The target is phosphohistidine phosphatase from Photobacterium: MKLLYIVRHAKSSWDDPELDDHDRPLNERGLKNAAEMASRFAAWQALPQRILCSTAERAFQTAQFFEQALHPHPTELATTVGLYTDSAHEVVSIIQSVPDEVERLMVVCHNPAINDLVVRLGLKTDNVPTCGLVVFAIEAETWELFGPENCQLLYFDYPKRLAH

The starting nanobody, numbered sequentially along its chain, is: QVQLVESGGGLVQPGGSLRLSCAASGNNISYFAINWVRQPPGKGLEWVSGIDGFAGYTTYADSVEGRFTIIRDNDKKMVYLQMTSLKTEDTAVYYCAKGMFPPDVPPDDYEGQGTQVTVSS

The two are predicted to dock like this:
Amino acid sequence: MKLLYIVRHAKSSWDDPELDDHDRPLNERGLKNAAEMASRFAAWQALPQRILCSTAERAFQTAQFFEQALHPHPTELATTVGLYTDSAHEVVSIIQSVPDEVERLMVVCHNPAINDLVVRLGLKTDNVPTCGLVVFAIEAETWELFGPENCQLLYFDYPKRLAH
Amino acid sequence: QVQLVESGGGLVQPGGSLRLSCAASGNNISYFAINWVRQPPGKGLEWVSGIDGFAGYTTYADSVEGRFTIIRDNDKKMVYLQMTSLKTEDTAVYYCAKGMFPPDVPPDDYEGQGTQVTVSS
Repeated sequence: MKLLYIVRHAKSSWDDPELDDHDRPLNERGLKNAAEMASRFAAWQALPQRILCSTAERAFQTAQFFEQALHPHPTELATTVGLYTDSAHEVVSIIQSVPDEVERLMVVCHNPAINDLVVRLGLKTDNVPTCGLVVFAIEAETWELFGPENCQLLYFDYPKRLAH
Repeated sequence: QVQLVESGGGLVQPGGSLRLSCAASGNNISYFAINWVRQPPGKGLEWVSGIDGFAGYTTYADSVEGRFTIIRDNDKKMVYLQMTSLKTEDTAVYYCAKGMFPPDVPPDDYEGQGTQVTVSS
């Protein structure tokens, strides 16, 4: 059994019109929410061995909050342009290419790919909020076999979940 | 192939206490959220309480908050519902179910026989 943690990047800034979309950083609320969600996550009994994130600045910054909060737990942080995508299919292809010795994988990427993916895997939601975290159990021996038929939804959390 | 088995129900007077047990089995069951749901006589299922598999976070229905406590023991593969200050409206069959956290209420994947709680004078 493998674990997959899917994170939508935290809230990004539109304050600098000179920046390309790829280079937009987190805004103040995004920085606060990433820190809070990473702090909640660091107390868990099962933590990722590898974090793959989009090359987009907002995704990389979000992933760094999680990596830093996990210290001293050994976690490898890497980026891939393949996760800078609107396509759930491309996200699935990236996950399916992960080495099988990785048992617990976090991916940090974007909507609408995340919304499309998590709904296919069984989450009943209209939207995954920024810095939302969705966790699946993968009943497969290899990431190549990852798909809807072998996923079970374990957890869904987001910054404002406890606000009521 | 039952993964969850409920026990500990019985007859109790109003204001009394009772502890329900949910015995879990199977690989990796500790990662799943466990929920208590109940079915009052002649009514549909209602969600009571849940506990997650990762950090032990708990949630309660408004009707039971402050009176019921959900407890998880992963070493024993047990989840308990400690009920206090019981009321006649707590009379129901109680089920435990694996699911996500937080749950969609009520979970629709319970498999056990349940355990009857009857609160009457």

All structures and binding outcomes described here are computed predictions, not measurements.

Round 1 makes the swap Y31->K in the binder's CDR1 loop, and predicted binding is sharply reduced. The tyrosine rests against target M1, L3 and A46, whereas the lysine variant cannot be placed reliably on the target. A flexible, charged side chain probably suits this nonpolar patch poorly. The starting design remains the baseline.

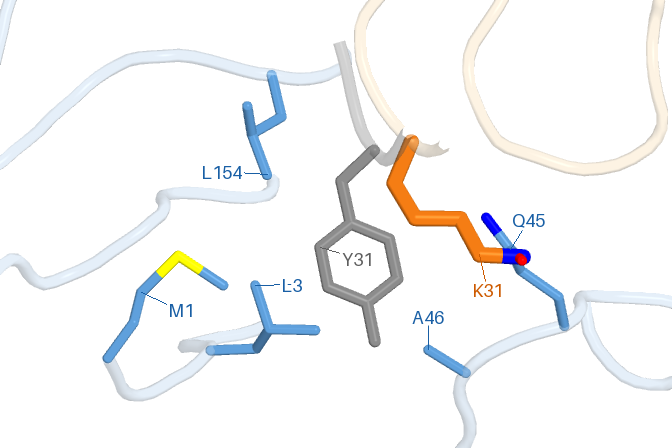
Y31->K is overlaid on the earlier design's pose, with the old side chain gray, the new one orange and target M1, L3, Q45, A46 and L154 blue. In every panel, a dashed line is a polar contact in that particular model; the discussion ignores those that don't recur across predictions.

In round 2, G53->H in CDR2 is expected to hurt binding badly. The glycine backbone forms a hydrogen bond to target Q45, and with histidine no dependable complex emerges. The loop may need glycine's small size or backbone freedom to approach the target here. Glycine stays.

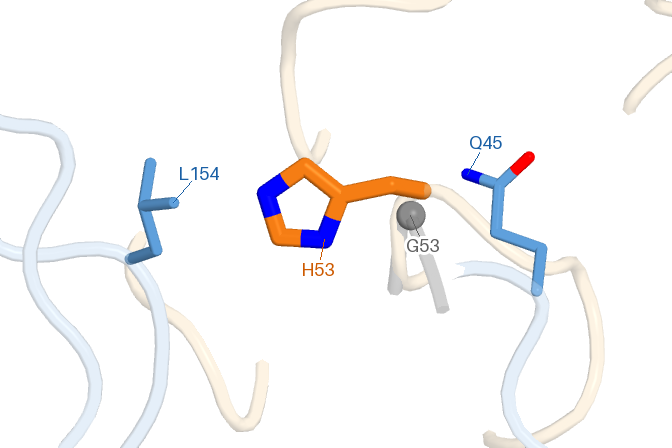
G53->H is overlaid on the earlier design's pose beside target Q45 and L154.

Round 3 pairs N28->I with F32->H in CDR1, and predicted binding is reduced. In the baseline, N28 touches target M1 and F32 lies against target strand residues Q152 and L154. The variant's placement is uncertain. A more polar ring may cover the leucine less well, but the effects of the two swaps cannot be separated, and neither is kept.

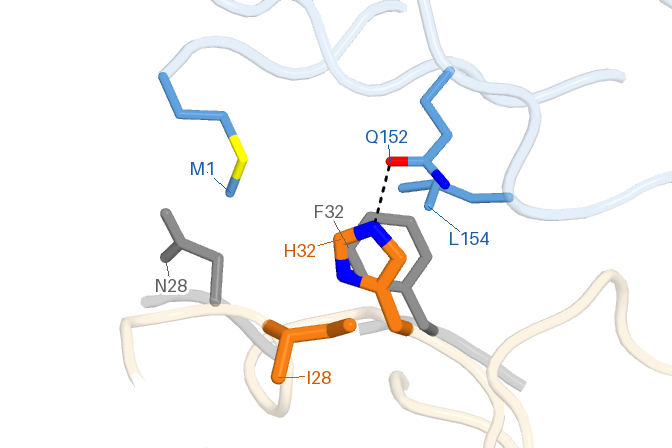
F32->H and N28->I are shown with target M1, Q152 and L154.

Round 4 combines Y31->F with M100->F in CDR3 and leaves predicted binding essentially unchanged. F31 meets target M1, L3 and A46 just as tyrosine does, suggesting that the hydroxyl is dispensable. F100 retains methionine's contact with target L153 and adds L154, with no net benefit for the pair. The baseline stands.

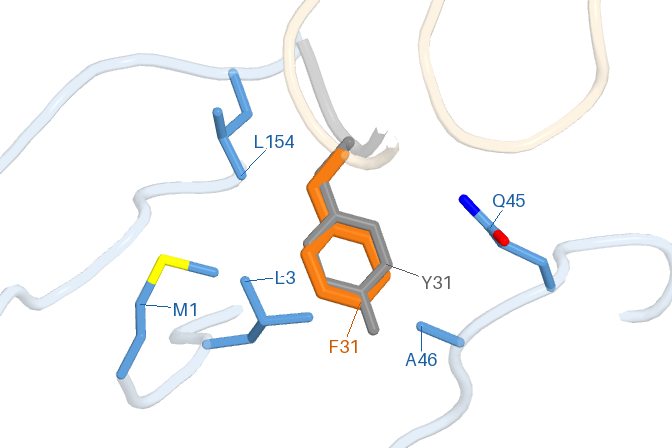
Y31->F is shown among target M1, L3, Q45, A46 and L154.

With M100->A alone in round 5, predicted binding is improved. Methionine contacts target L153, while the smaller alanine contacts both L153 and L154. Phenylalanine reaches the same pair in round 4, so the added contact does not by itself explain the gain. A short side chain may let CDR3 settle more easily against the target strand. This variant becomes the baseline.

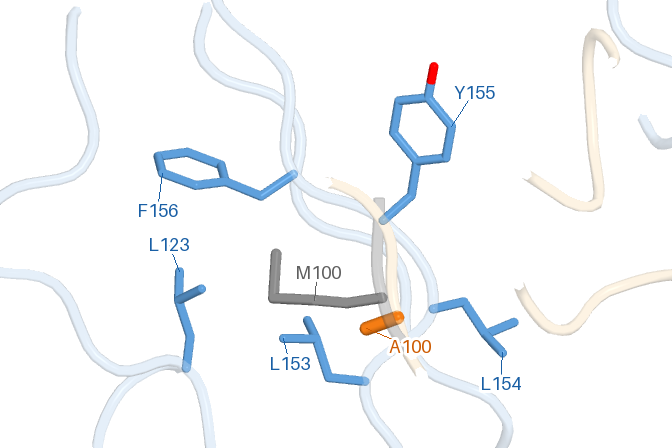
M100->A appears with target L123, L153, L154, Y155 and F156.

Round 6 introduces F54->M in CDR2 and F101->M in CDR3, which together greatly reduce predicted binding. F54 sits among target W44, A46, L154 and Y155 and shares a main-chain hydrogen bond with Q45. F101 leans on target Y155 and pairs its backbone with those of L154 and F156. The double methionine variant has no well-defined bound position. Flat, rigid rings probably matter at one or both sites, and both phenylalanines are restored.

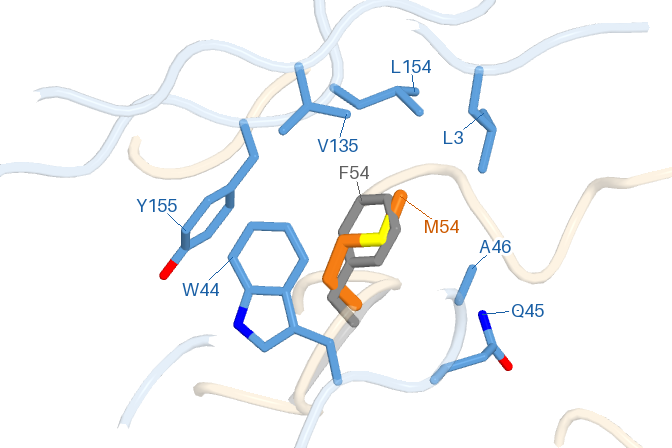
F54->M is drawn with target L3, W44, Q45, A46, V135, L154 and Y155.

The round 7 swaps, S30->E in CDR1 and F101->W, are expected to help. E30 makes the same backbone hydrogen bond to target Q45 as serine. W101 preserves the main-chain bonds to target L154 and F156 and the contact with Y155. The larger ring may cover that tyrosine better, but the unchanged partners neither explain the gain nor assign it to one swap. Both enter the baseline.

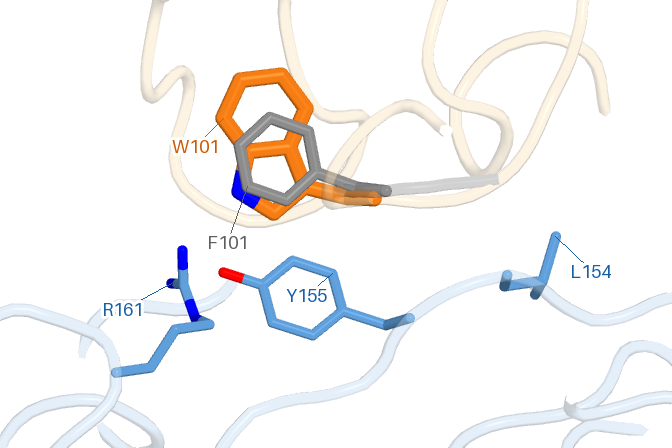
F101->W is shown beside target L154, Y155 and R161.

Round 8 tests F54->G, and predicted binding is strongly reduced. Glycine only grazes target W44 and Q45, giving up the ring's packing against W44, A46, L154 and Y155 and the main-chain bond to Q45. Binder G53 also loses its bond to target Q45, and binder P102 its contact with target R161. A new contact between binder A55 and target A43 does not compensate. The ring appears to anchor the wider interface and is retained.

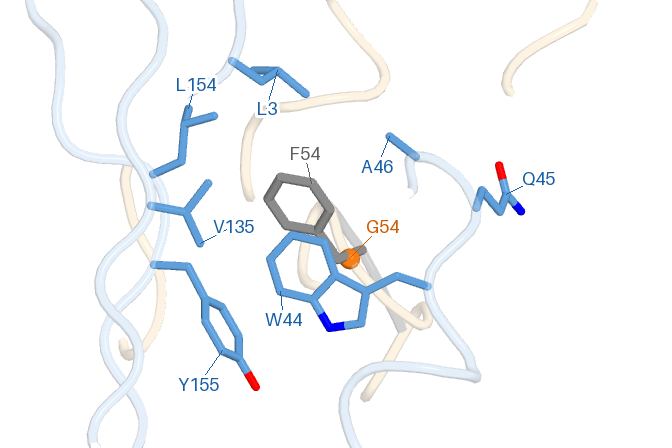
F54->G appears among target L3, W44, Q45, A46, V135, L154 and Y155.

A large reduction in predicted binding follows F32->R in round 9. Arginine still reaches target Q152 but loses L154, although binder F54 gains a contact with target V135. The likely cost is replacing a nonpolar ring with a charged group beside the leucine. The swap is dropped.

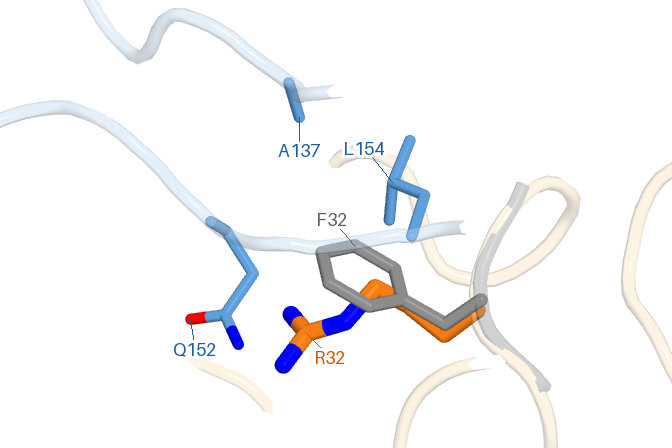
F32->R is shown with target A137, Q152 and L154.

Round 10 tries F32->L at the same position, and predicted binding is reduced, though less than with arginine. Leucine holds on to target L154 and loses Q152. Taken together, the two swaps suggest that nonpolar contact with L154 matters more, and that phenylalanine is favored because it spans both target residues. F32 stays in the baseline.

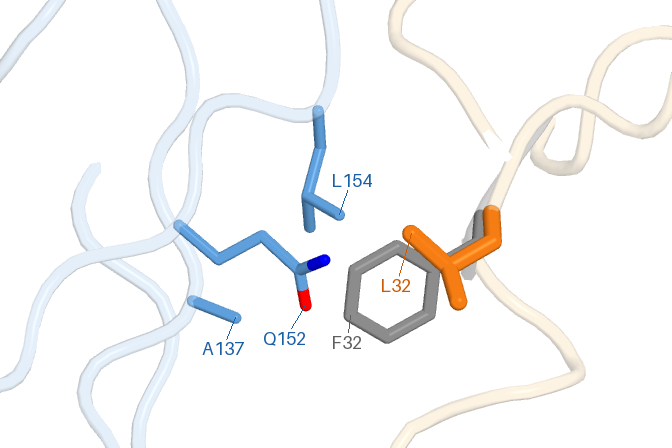
F32->L is drawn next to target A137, Q152 and L154.

In round 11, F32->R together with G53->K is expected to hurt severely. The baseline uses these positions to cover target Q152 and L154 and to hydrogen-bond to Q45, while the variant finds no convincing bound arrangement. The arginine is already damaging alone, so lysine's share is unknown, although the result is compatible with limited room at binder position 53. Neither swap is carried forward.

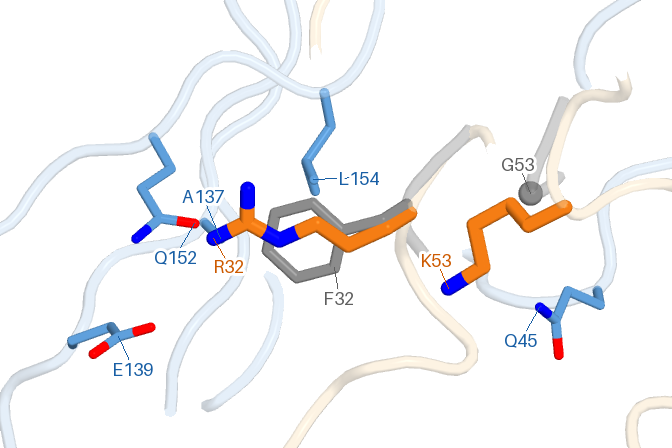
G53->K and F32->R are overlaid on the earlier design's pose near target Q45, A137, E139, Q152 and L154.

Round 12 makes the swap F54->W, and predicted binding is greatly reduced. Phenylalanine fits among target W44, A46, L154 and Y155, but the tryptophan variant cannot be positioned with confidence. Given the glycine result, this site seems to need a side chain of a particular size and shape, and aromatic character alone is not enough. The baseline keeps F54.

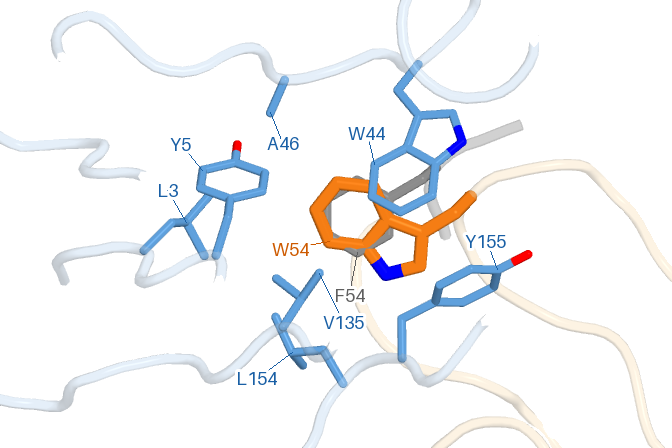
F54->W is shown with target L3, Y5, W44, A46, V135, L154 and Y155.

Y31->R, in round 13, is expected to hurt. In the current baseline the tyrosine contacts target M1, L3, Q45, A46 and L154. Arginine keeps L3, A46 and L154 but loses M1 and Q45, and the hydrogen bond from binder G53 to target Q45 disappears. Its long side chain seems to replace only part of the ring's packing. As with lysine, the positively charged residue fares worse than tyrosine and is set aside.

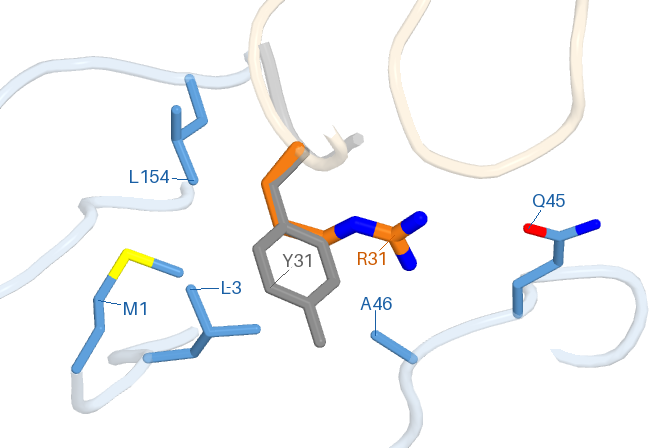
Y31->R appears beside target M1, L3, Q45, A46 and L154.

Round 14 joins D52->Y and Y57->T in CDR2, and predicted binding is heavily reduced. D52 lies against target Y155, while Y57 only brushes target R40 and Y155. The modelled complex of the variant is too uncertain to read contacts from. Crowding by the new tyrosine is plausible, as is a change in loop shape, but neither swap is tested alone. Both are discarded.

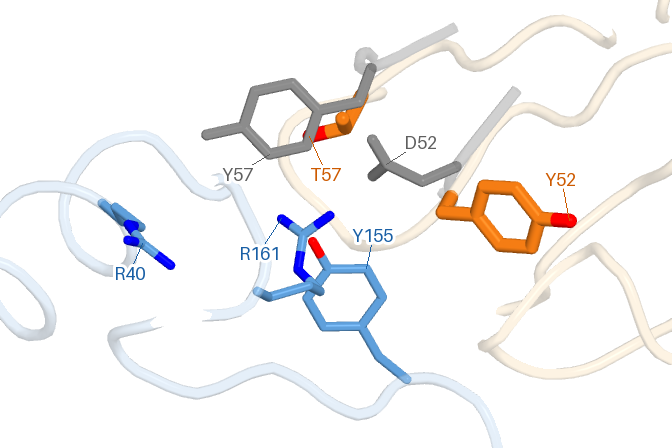
D52->Y and Y57->T are drawn with target R40, Y155 and R161.

Round 15 couples N28->G in CDR1 with P102->M in CDR3, and predicted binding is improved. Glycine keeps only a trace of asparagine's contact with target M1. Methionine trades proline's contact with target R161 for the nonpolar L123 and F156. Elsewhere, binder F54 gains target V135 and binder D52 loses target Y155. The new hydrophobic packing is a plausible source of the gain, although the glycine may also contribute. Both swaps are kept.

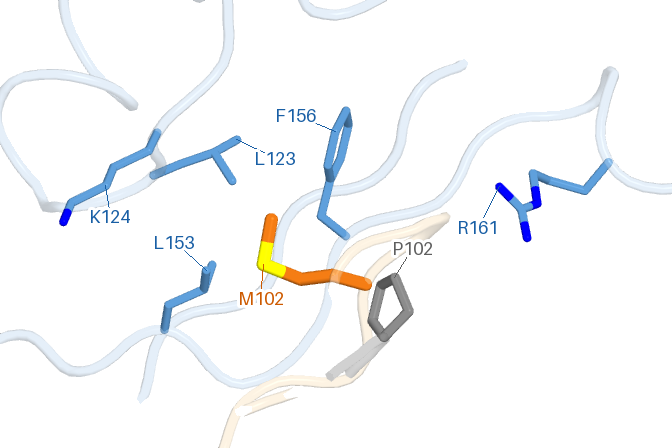
P102->M is shown among target L123, K124, L153, F156 and R161.

The best design overall carries N28->G, S30->E, M100->A, F101->W and P102->M. Its predicted binding is greatly improved over the start, and its interface is modelled with confidence. Its sequence is: QVQLVESGGGLVQPGGSLRLSCAASGNGIEYFAINWVRQPPGKGLEWVSGIDGFAGYTTYADSVEGRFTIIRDNDKKMVYLQMTSLKTEDTAVYYCAKGAWMPDVPPDDYEGQGTQVTVSS

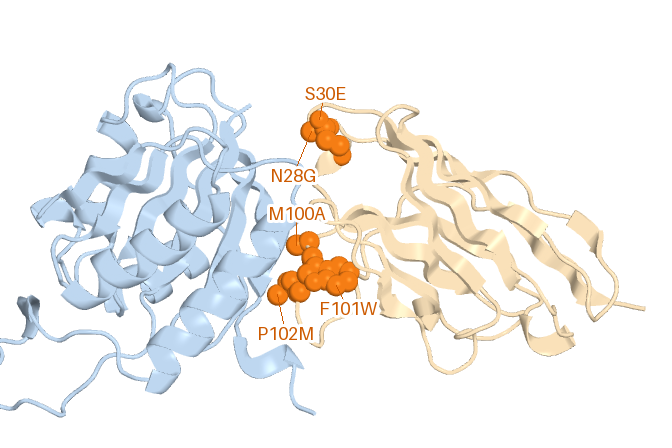
The whole final complex is shown with the target pale blue, the binder pale orange and the side chains that differ from the start as orange spheres.

The predictions favor a binder that covers the target strand from Q152 to F156 and the loop from W44 to A46 with nonpolar side chains, secured by backbone hydrogen bonds. Binder positions 30, 53 and 54 bond to target Q45, and position 101 bonds to target L154 and F156. On the binder, the preferred residues are phenylalanine at 54 and 32, tyrosine or probably phenylalanine at 31, and glycine at 53. In CDR3, the favored pattern is a small residue at 100, an aromatic at 101 and methionine at 102, followed by P103 against target F156, Y158 and R161. Support for binder W101 and M102, like that for E30 and G28, comes only from paired swaps.

The predictions disfavor positive charge at binder positions 31 and 32, a smaller aliphatic side chain at 32, and either removing or enlarging the ring at 54. They also argue against bulky residues at 53, methionines at both 54 and 101, and tyrosine at 52 combined with threonine at 57.